Replacements in a nanobody modelled against an XRE family regulator

An alanine, offering only a methyl group and its backbone, lies in a helix at the site considered here. The target is an XRE family transcriptional regulator from Gammaproteobacteria, possibly a single domain of it, and the binder is a nanobody of 121 residues. Nothing has been tested at the bench, so all structures and effects on binding are a model's predictions.

Target sequence: MHPADIKAALEKANSNQLEIARLCKVSDSCVNHIIYGRSTSRRIADVIAAKTGLPLSQLWPGRYEKTPRQAA

Starting nanobody: QVQLQESGGGLVQAGGSLRLSCTYSGQTENIFTMGWFRQAPGKERETVATIGLNNGYAQYADAVKGRFTISRDNAKDTVYLEMNSLKPEDTAVYYCASFSLNPGGTLKSNWGQGTQVTVSS

Co-folded model of the target and the binder:
């Protein structure tokens, strides 16, 4: 998903990057990096997915889809 | 603790309709999103629909848009999934889930036991 579309999905869910940063207790730039796929955090990504109602695979194709090593 | 109870699943012919219900109870005041998810045999669990509990904003998977409607009754602490124009590919176990945050900002999710929906051709 394009980062602009992820931001728009947050706005449509009556949320935004600053709210995600506050809820997850991280900086706004940290959330911005996650949205743009410049870094990964399953903890933050899970909150964005729950807020927007979109799966991680739609938000960030291929970034969070690997099973945990122990599950294999 | 949040408890979730699904109901309304069953067997239906293609083109038919079902309404699923999910009643939630317990520590529910911090839930920000509820959703319906499904898992078919041999497949990974996938999102069907979600609804924001404070704003009522609903989102749908592309495969169900125009056929399924998610809704919430705040007075009854219940979320519904109205499923119309059902297809055999909608056959799955349907799960209700709730999403809230722990005080440390970690996602807290709770899942129901699931209800079987079977659509025959």
């Amino acid at each position: 998903m394009h980062p602009a579309d992820i931001k728009a999905a947050l706005e449509k869910a009556n949320s935004n990057q600053l709210e995600i940063a506050r809820l997850c207790k991280v900086s706004d730039s940290c959330v911005n990096h996650i949205i743009y796929g410049r870094s990964t955090s399953r903890r933050i990504a899970d909150v964005i997915a729950a807020k927007t109602g979109l799966p991680l695979s739609q938000l960030w194709p291929g970034r969070y889809e690997k099973t945990p090593r122990q599950a294999a | 603790q949040v408890q979730l109870q699904e109901s309304g699943g069953g067997l239906v012919q293609a083109g038919g309709s079902l309404r699923l219900s999910c009643t939630y109870s317990g520590q529910t005041e911090n839930i920000f999103t509820m959703g319906w998810f499904r898992q078919a045999p041999g497949k990974e669990r996938e999102t069907v629909a979600t609804i924001g509990l404070n704003n009522g904003y609903a989102q749908y998977a592309d495969a169900v848009k125009g056929r399924f409607t998610i809704s919430r009754d705040n007075a009854k602490d219940t979320v519904y999934l109205e499923m119309n124009s059902l297809k055999p590919e909608d056959t799955a176990v349907y799960y209700c889930a709730s999403f809230s945050l722990n005080p440390g900002g970690t996602l807290k999710s709770n899942w129901g036991q699931g209800t079987q929906v079977t659509v025959s051709s």

Numbering is sequential along each chain and follows no antibody scheme. The alanine is the target's A50, and the nanobody's F32, F99 and L107 rest against it. Nearby, CDR3 reaches the target's L23, R43 and D46, while CDR2 meets its A13 and N14. Every replacement is made in the nanobody. Each mutant is built on and compared with the reference, the best design so far, which is initially the starting nanobody.

1. The first mutant changes T to N at position 106, in CDR3, where the threonine only grazes the target's R43. Predicted binding is essentially unchanged, and the reference stays. The model cannot place this mutant with confidence, so the asparagine's contacts are unknown. Exchanging one small polar residue for another at a marginal contact may simply matter little.

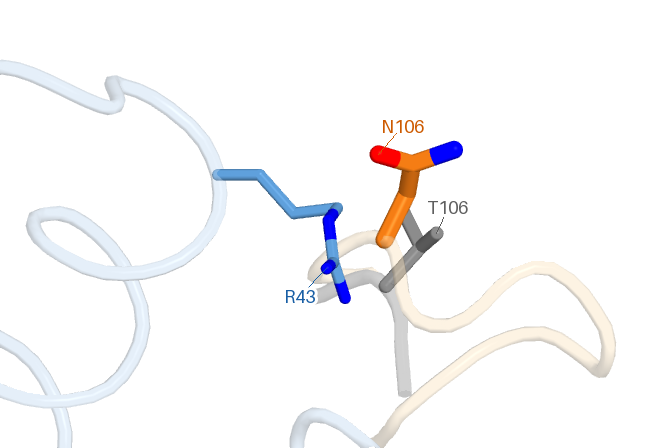
T to N at position 106 beside the target's R43, with the old side chain in gray, the new one in orange and target residues in blue. Dashes in these pictures mark polar contacts in a single prediction; the text goes by what most predictions agree on, which may be fewer bonds.

2. Also in CDR3, F to I at position 99 replaces a ring that lies against the target's A50. This mutant is predicted to bind worse and is set aside. No reliable pose emerges, but a shorter, branched isoleucine plausibly covers the alanine less well than a flat ring does, although both are hydrophobic.

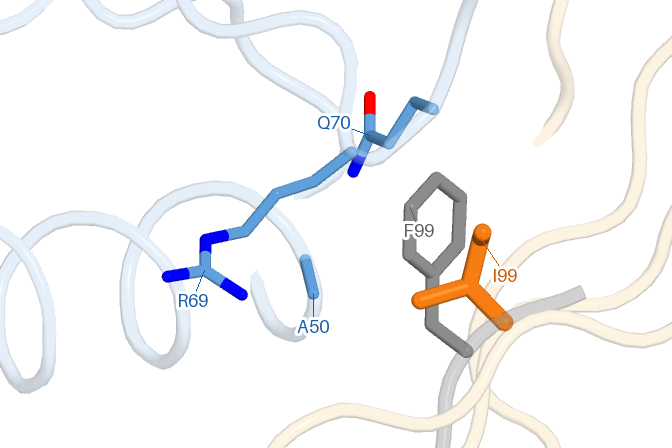
F to I at position 99, with the target's A50, R69 and Q70.

3. Two replacements come together: F to Y at position 32, in CDR1, and L to F at position 101, in CDR3. The original F32 rests on the target's A50 and K51, and L101 on its L23. The pair underperforms in silico and leaves the pose uncertain. The added hydroxyl may lack a partner, or the new ring may crowd L23; the two effects cannot be separated.

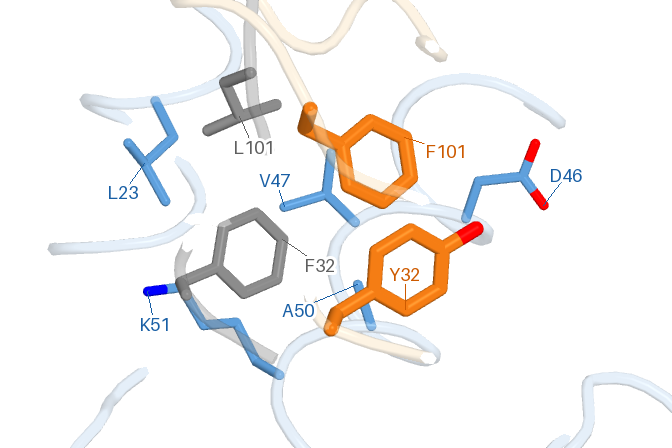
L to F at position 101 and F to Y at position 32, with the target's L23, D46, V47, A50 and K51.

4. This mutant combines F to T at position 32, T to H at position 50, Y to W at position 57 and L to Y at position 101. Besides the contacts of F32 and L101, it alters CDR2, where T50 brushes the target's G53 and Y57 lies on its A13. By the model, it is less likely to bind. Its placement is unresolved, and either the lost ring at 32 or the extra bulk at the other positions could be responsible.

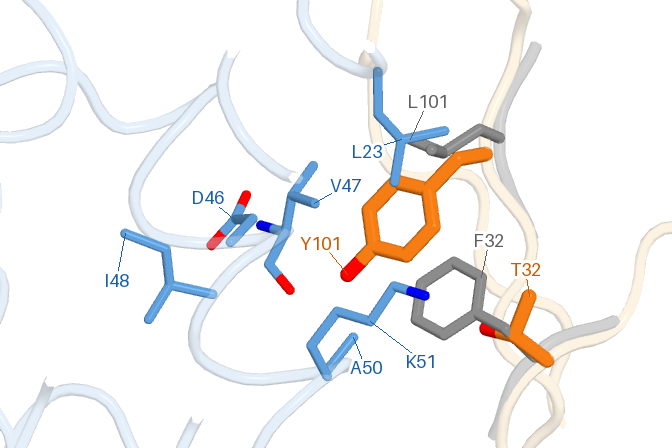
L to Y at position 101 and F to T at position 32, laid onto the reference pose near the target's L23, V47, A50 and K51.

5. In CDR2, Q to L at position 59 exchanges a glutamine that makes only glancing contact with the target's A9 and T52. The replacement is predicted to weaken binding. So faint a contact hardly explains the loss, and there is no dependable pose to inspect. One possibility is that this edge of the interface suits a polar amide, which can form hydrogen bonds where leucine cannot.

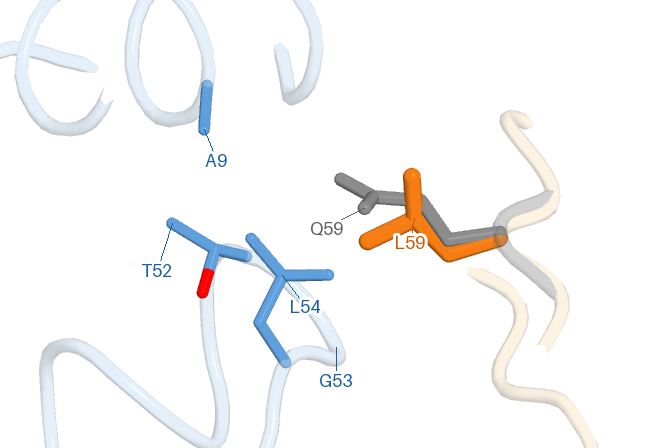
Q to L at position 59, laid onto the reference pose beside the target's A9, T52, G53 and L54.

6. F to G at position 32 is paired with L to D at position 101, replacing the side chains that cover the target's A50, K51 and L23. Together they are predicted to destabilize the complex, and the model settles on no clear arrangement. Glycine would leave the helix uncovered, while aspartate would bring a charge against a leucine. Either could be costly.

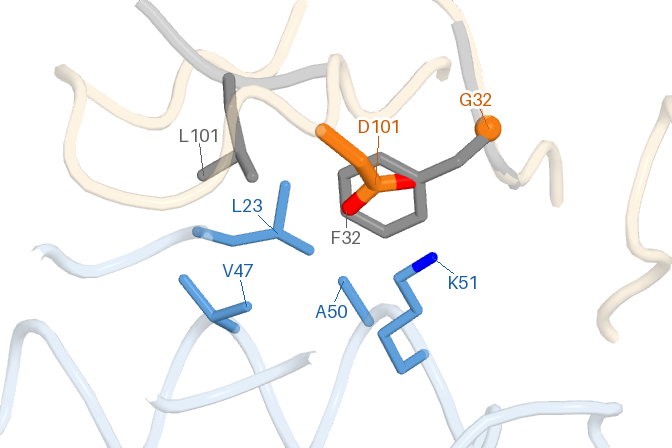
L to D at position 101 and F to G at position 32, laid onto the reference pose with the target's L23, V47, A50 and K51.

7. The same contacts, with the target's A50 and K51 and with its L23, are at issue in F to S at position 32 and L to G at position 101. The model rates this mutant less likely to bind. Although the geometry is uncertain, no charge is introduced here, which suggests that removing so much nonpolar surface is enough to hurt.

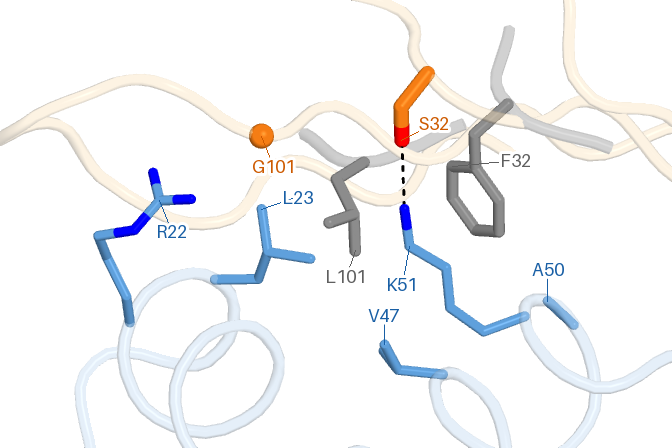
F to S at position 32 and L to G at position 101, with the target's R22, L23, V47, A50 and K51.

8. Next come F to K at position 32, T to E at position 50, L to T at position 101 and L to Q at position 107. In the reference, F32 covers the target's A50 and K51, T50 skims G53, L101 meets L23, and L107 lies across D46 and A50. The combination is predicted to bind worse and yields no trustworthy pose. Making the hydrophobic face polar is a likely cause, as is a lysine close to the target's K51, but no replacement can be singled out.

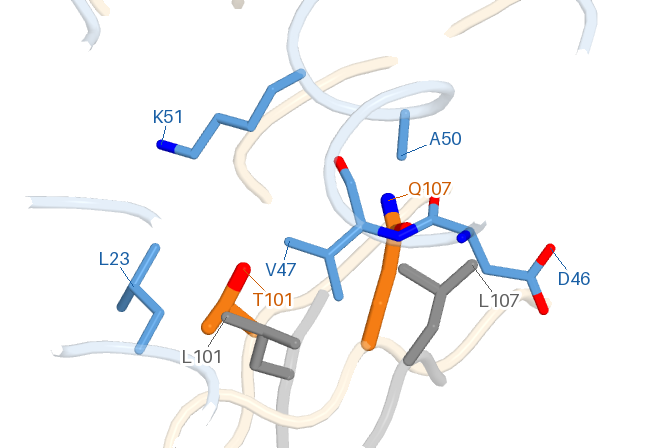
L to Q at position 107 and L to T at position 101, laid onto the reference pose with the target's L23, D46, V47, A50 and K51.

9. N to D at position 55 alters a CDR2 residue that hydrogen-bonds to the backbone of the target's A13 and leans on its N14. In silico, the mutant performs about as well as the reference, which is retained. Aspartate keeps the shape of asparagine but loses its side-chain donor and gains a charge. Without a credible pose, it is unclear why this costs so little.

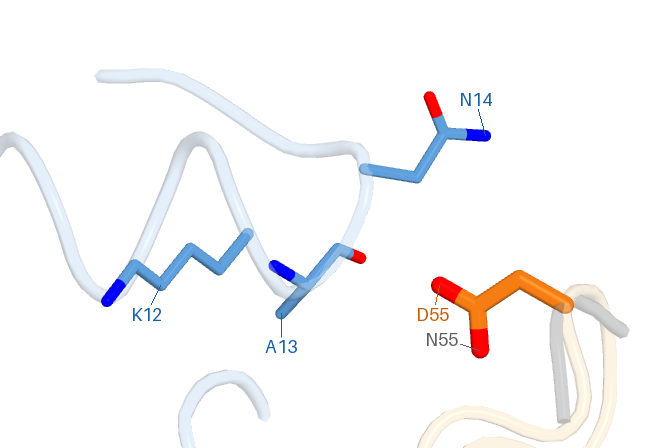
N to D at position 55, laid onto the reference pose beside the target's K12, A13 and N14.

10. F to H at position 32, over the target's A50 and K51, accompanies L to F at position 101, against its L23. This pairing is predicted to weaken binding, and its contacts cannot be assigned. It shares F101 with mutant 3, so excess bulk beside L23 is a common suspect, though both mutants also carry a more polar ring at 32.

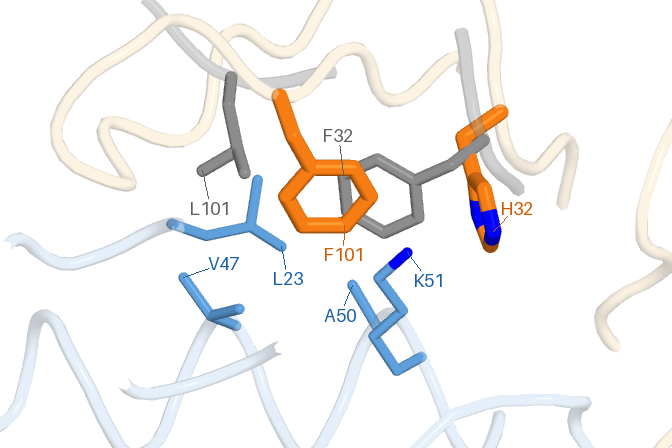
L to F at position 101 and F to H at position 32, with the target's L23, V47, A50 and K51.

11. On its own, L to Y at position 107 enlarges the CDR3 side chain that sits on the target's D46 and A50. The mutant underperforms in silico, so the starting nanobody remains the reference. The pose is again in doubt, but a long, rigid phenol may fit this stretch of helix less well than leucine.

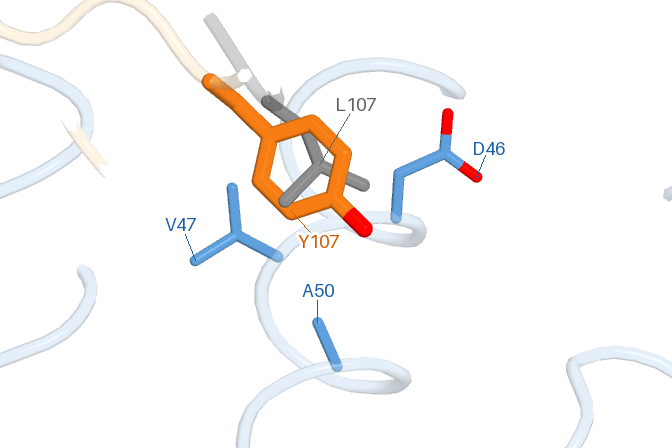
L to Y at position 107, laid onto the reference pose with the target's D46, V47 and A50.

12. T to V at position 50 swaps a hydroxyl for a methyl on the CDR2 residue that lightly touches the target's G53. The mutant is predicted to bind far better and becomes the reference. V50 now sits against G53, and the nanobody's framework residue T47 gains both contact with that glycine and a hydrogen bond to its backbone. Glycine leaves its backbone accessible, and in this setting a small nonpolar neighbour probably helps the nanobody settle onto it.

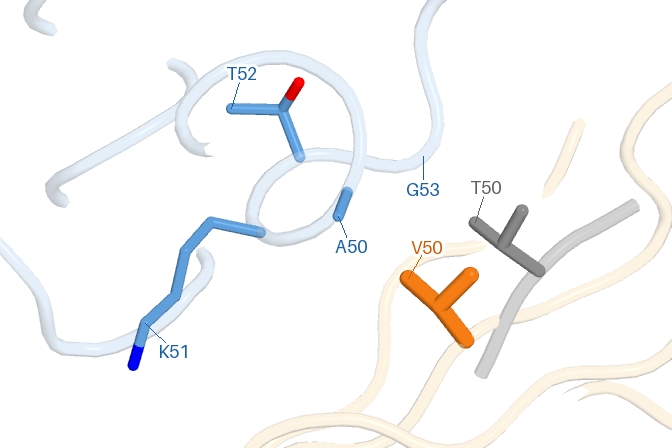
T to V at position 50, with the target's A50, K51, T52 and G53.

13. The new reference receives T to N at position 33, in CDR1, and L to V at position 101. Its T33 scarcely reaches the target's A50 and K51, while L101 rests on L23. The pair is predicted to stabilize the complex greatly, and both replacements are carried forward. N33 hydrogen-bonds to the backbone of A50 and K51, and V101 keeps the contact with L23. The amide may be reaching carbonyls left free near the end of the helix, and the smaller valine may allow a closer approach, but their shares of the gain are unknown.

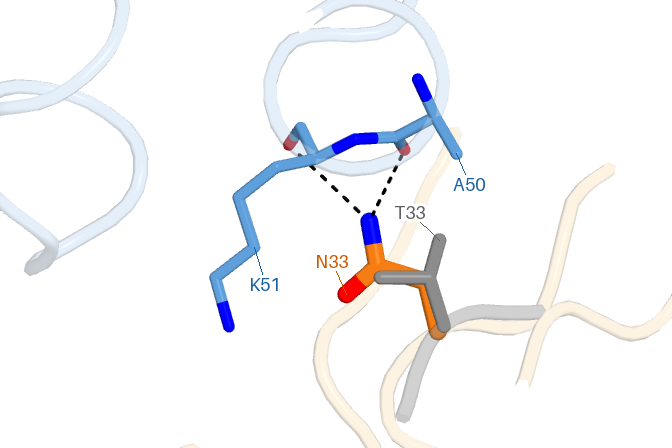
T to N at position 33, beside the target's A50 and K51.

14. This mutant carries N to S at position 33, V to T at position 50, V to L at position 101 and T to G at position 106. The outgoing residues supply, respectively, the hydrogen bonds to the target's A50 and K51 and the packing against its G53, L23 and R43. By the model, it is much less likely to bind, and it is discarded. No convincing pose is found. Serine may be too short for those bonds, leucine may crowd L23, and glycine has no side chain to offer R43.

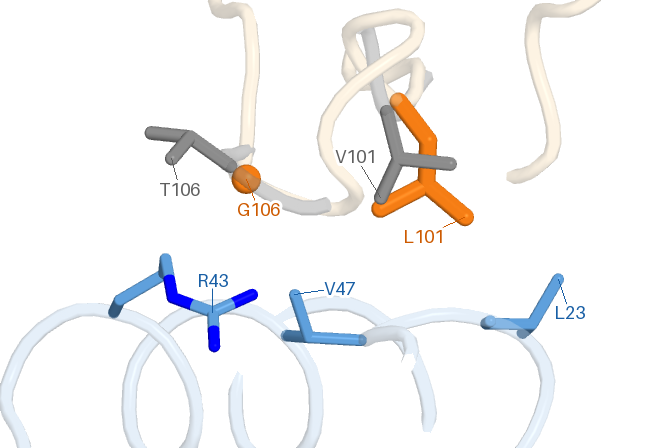
V to L at position 101 and T to G at position 106, with the target's L23, R43 and V47.

15. N to T at position 33 and V to T at position 50 join A to T at position 58 and K to L at position 108. N33 bonds to the backbone of the target's A50 and K51 and V50 covers its G53, whereas A58 and K108 make no lasting contact. Predicted binding stays about level, and the reference is kept. The pose shifts, with T33 bonding only to A50, T50 resting on G53, and T58 and L108 still out of steady contact. The nanobody's T47 loses G53 and Y57 leaves N14, while its N55, Y57 and Q59 gain contact with the target's N14, K12 and G53, respectively. These exchanges may offset one another. Since V101 is the only earlier replacement retained, it may underlie much of the previous gain, although this mutant does not isolate it.

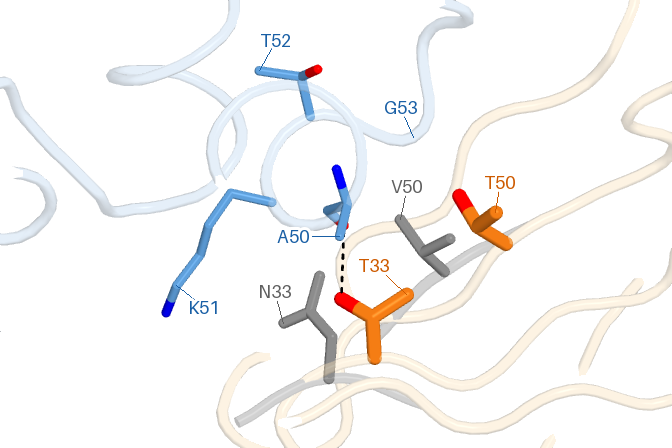
N to T at position 33 and V to T at position 50, with the target's A50, K51, T52 and G53.

16. V to T at position 50 is now combined with G to T at position 52, N to S at position 54 and S to T at position 109. Of the outgoing residues, only V50 touches the target steadily, at G53. The mutant outperforms the reference in silico and takes its place. In CDR2, T50 still meets G53, the new T52 rests on the target's A13, and S54 hydrogen-bonds to its N14; T109, in CDR3, makes no steady contact. The nanobody's N55 moves its backbone partner from A13 to K12, Y57 gains contact with K12, and Q59 bonds to the backbone of the target's T52, while T47 lets go of G53. A better-fitting CDR2 is the likely reason, though no single replacement can be credited. Valine at 50 is evidently dispensable in this setting.

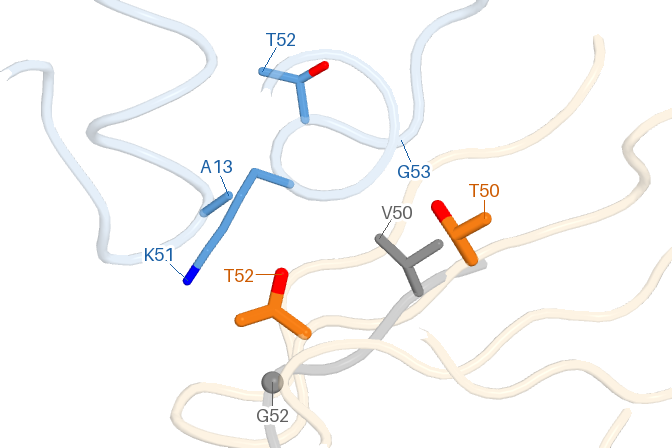
V to T at position 50 and G to T at position 52, with the target's A13, K51, T52 and G53.

17. N to H at position 55 replaces the asparagine that bonds to the backbone of the target's K12 and lies against its N14. The mutant is predicted to bind worse and is not adopted. H55 keeps the K12 bond and touches both A13 and N14, but the neighbouring S54 loses its hydrogen bond to N14. The larger ring may disturb that pairing, at a cost its added contact does not repay.

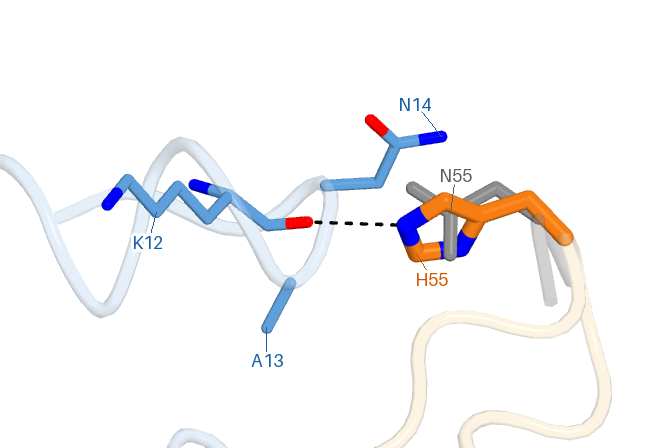
N to H at position 55, with the target's K12, A13 and N14.

The best design overall is mutant 16, which has a confidently modelled interface and is predicted to bind far better than the starting nanobody. It differs from the start by N33, T52, S54, V101 and T109, with position 50 back at threonine.

Final nanobody: QVQLQESGGGLVQAGGSLRLSCTYSGQTENIFNMGWFRQAPGKERETVATITLSNGYAQYADAVKGRFTISRDNAKDTVYLEMNSLKPEDTAVYYCASFSVNPGGTLKTNWGQGTQVTVSS

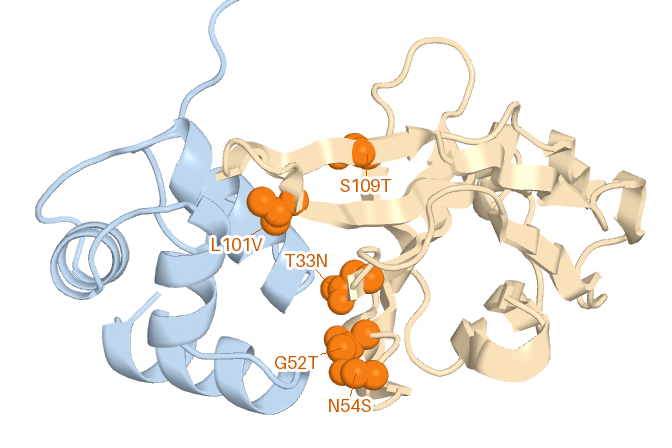
The whole final complex, with the target in pale blue, the nanobody in pale orange and the side chains that differ from the start as orange spheres.

For this target, the predictions favor close nonpolar cover over the helical surface. The nanobody's F32, F99 and L107 gather around the target's A50, and a compact valine at 101 fits against its L23 and V47. Further along CDR3, the backbones of P103 and G105 hydrogen-bond to the target's K25 and R43, with T106 resting on R43.

Around this patch, the predictions favor modest polar side chains that pair with the target's backbone and loops. These are the nanobody's N33 at the target's A50 and K51, its S54 at N14, its N55 at K12, and its Q59 at the target's T52. A small branched residue at nanobody position 50, valine or threonine according to context, suits the target's G53, while the nanobody's T52 and Y57 cover A13.

The single replacements to avoid, by the model, are isoleucine at 99, tyrosine at 107, leucine at 59 and histidine at 55. Replacing F32, or putting an aromatic, polar or glycine residue at 101, also accompanies weaker predicted binding, although those changes are only ever tried together.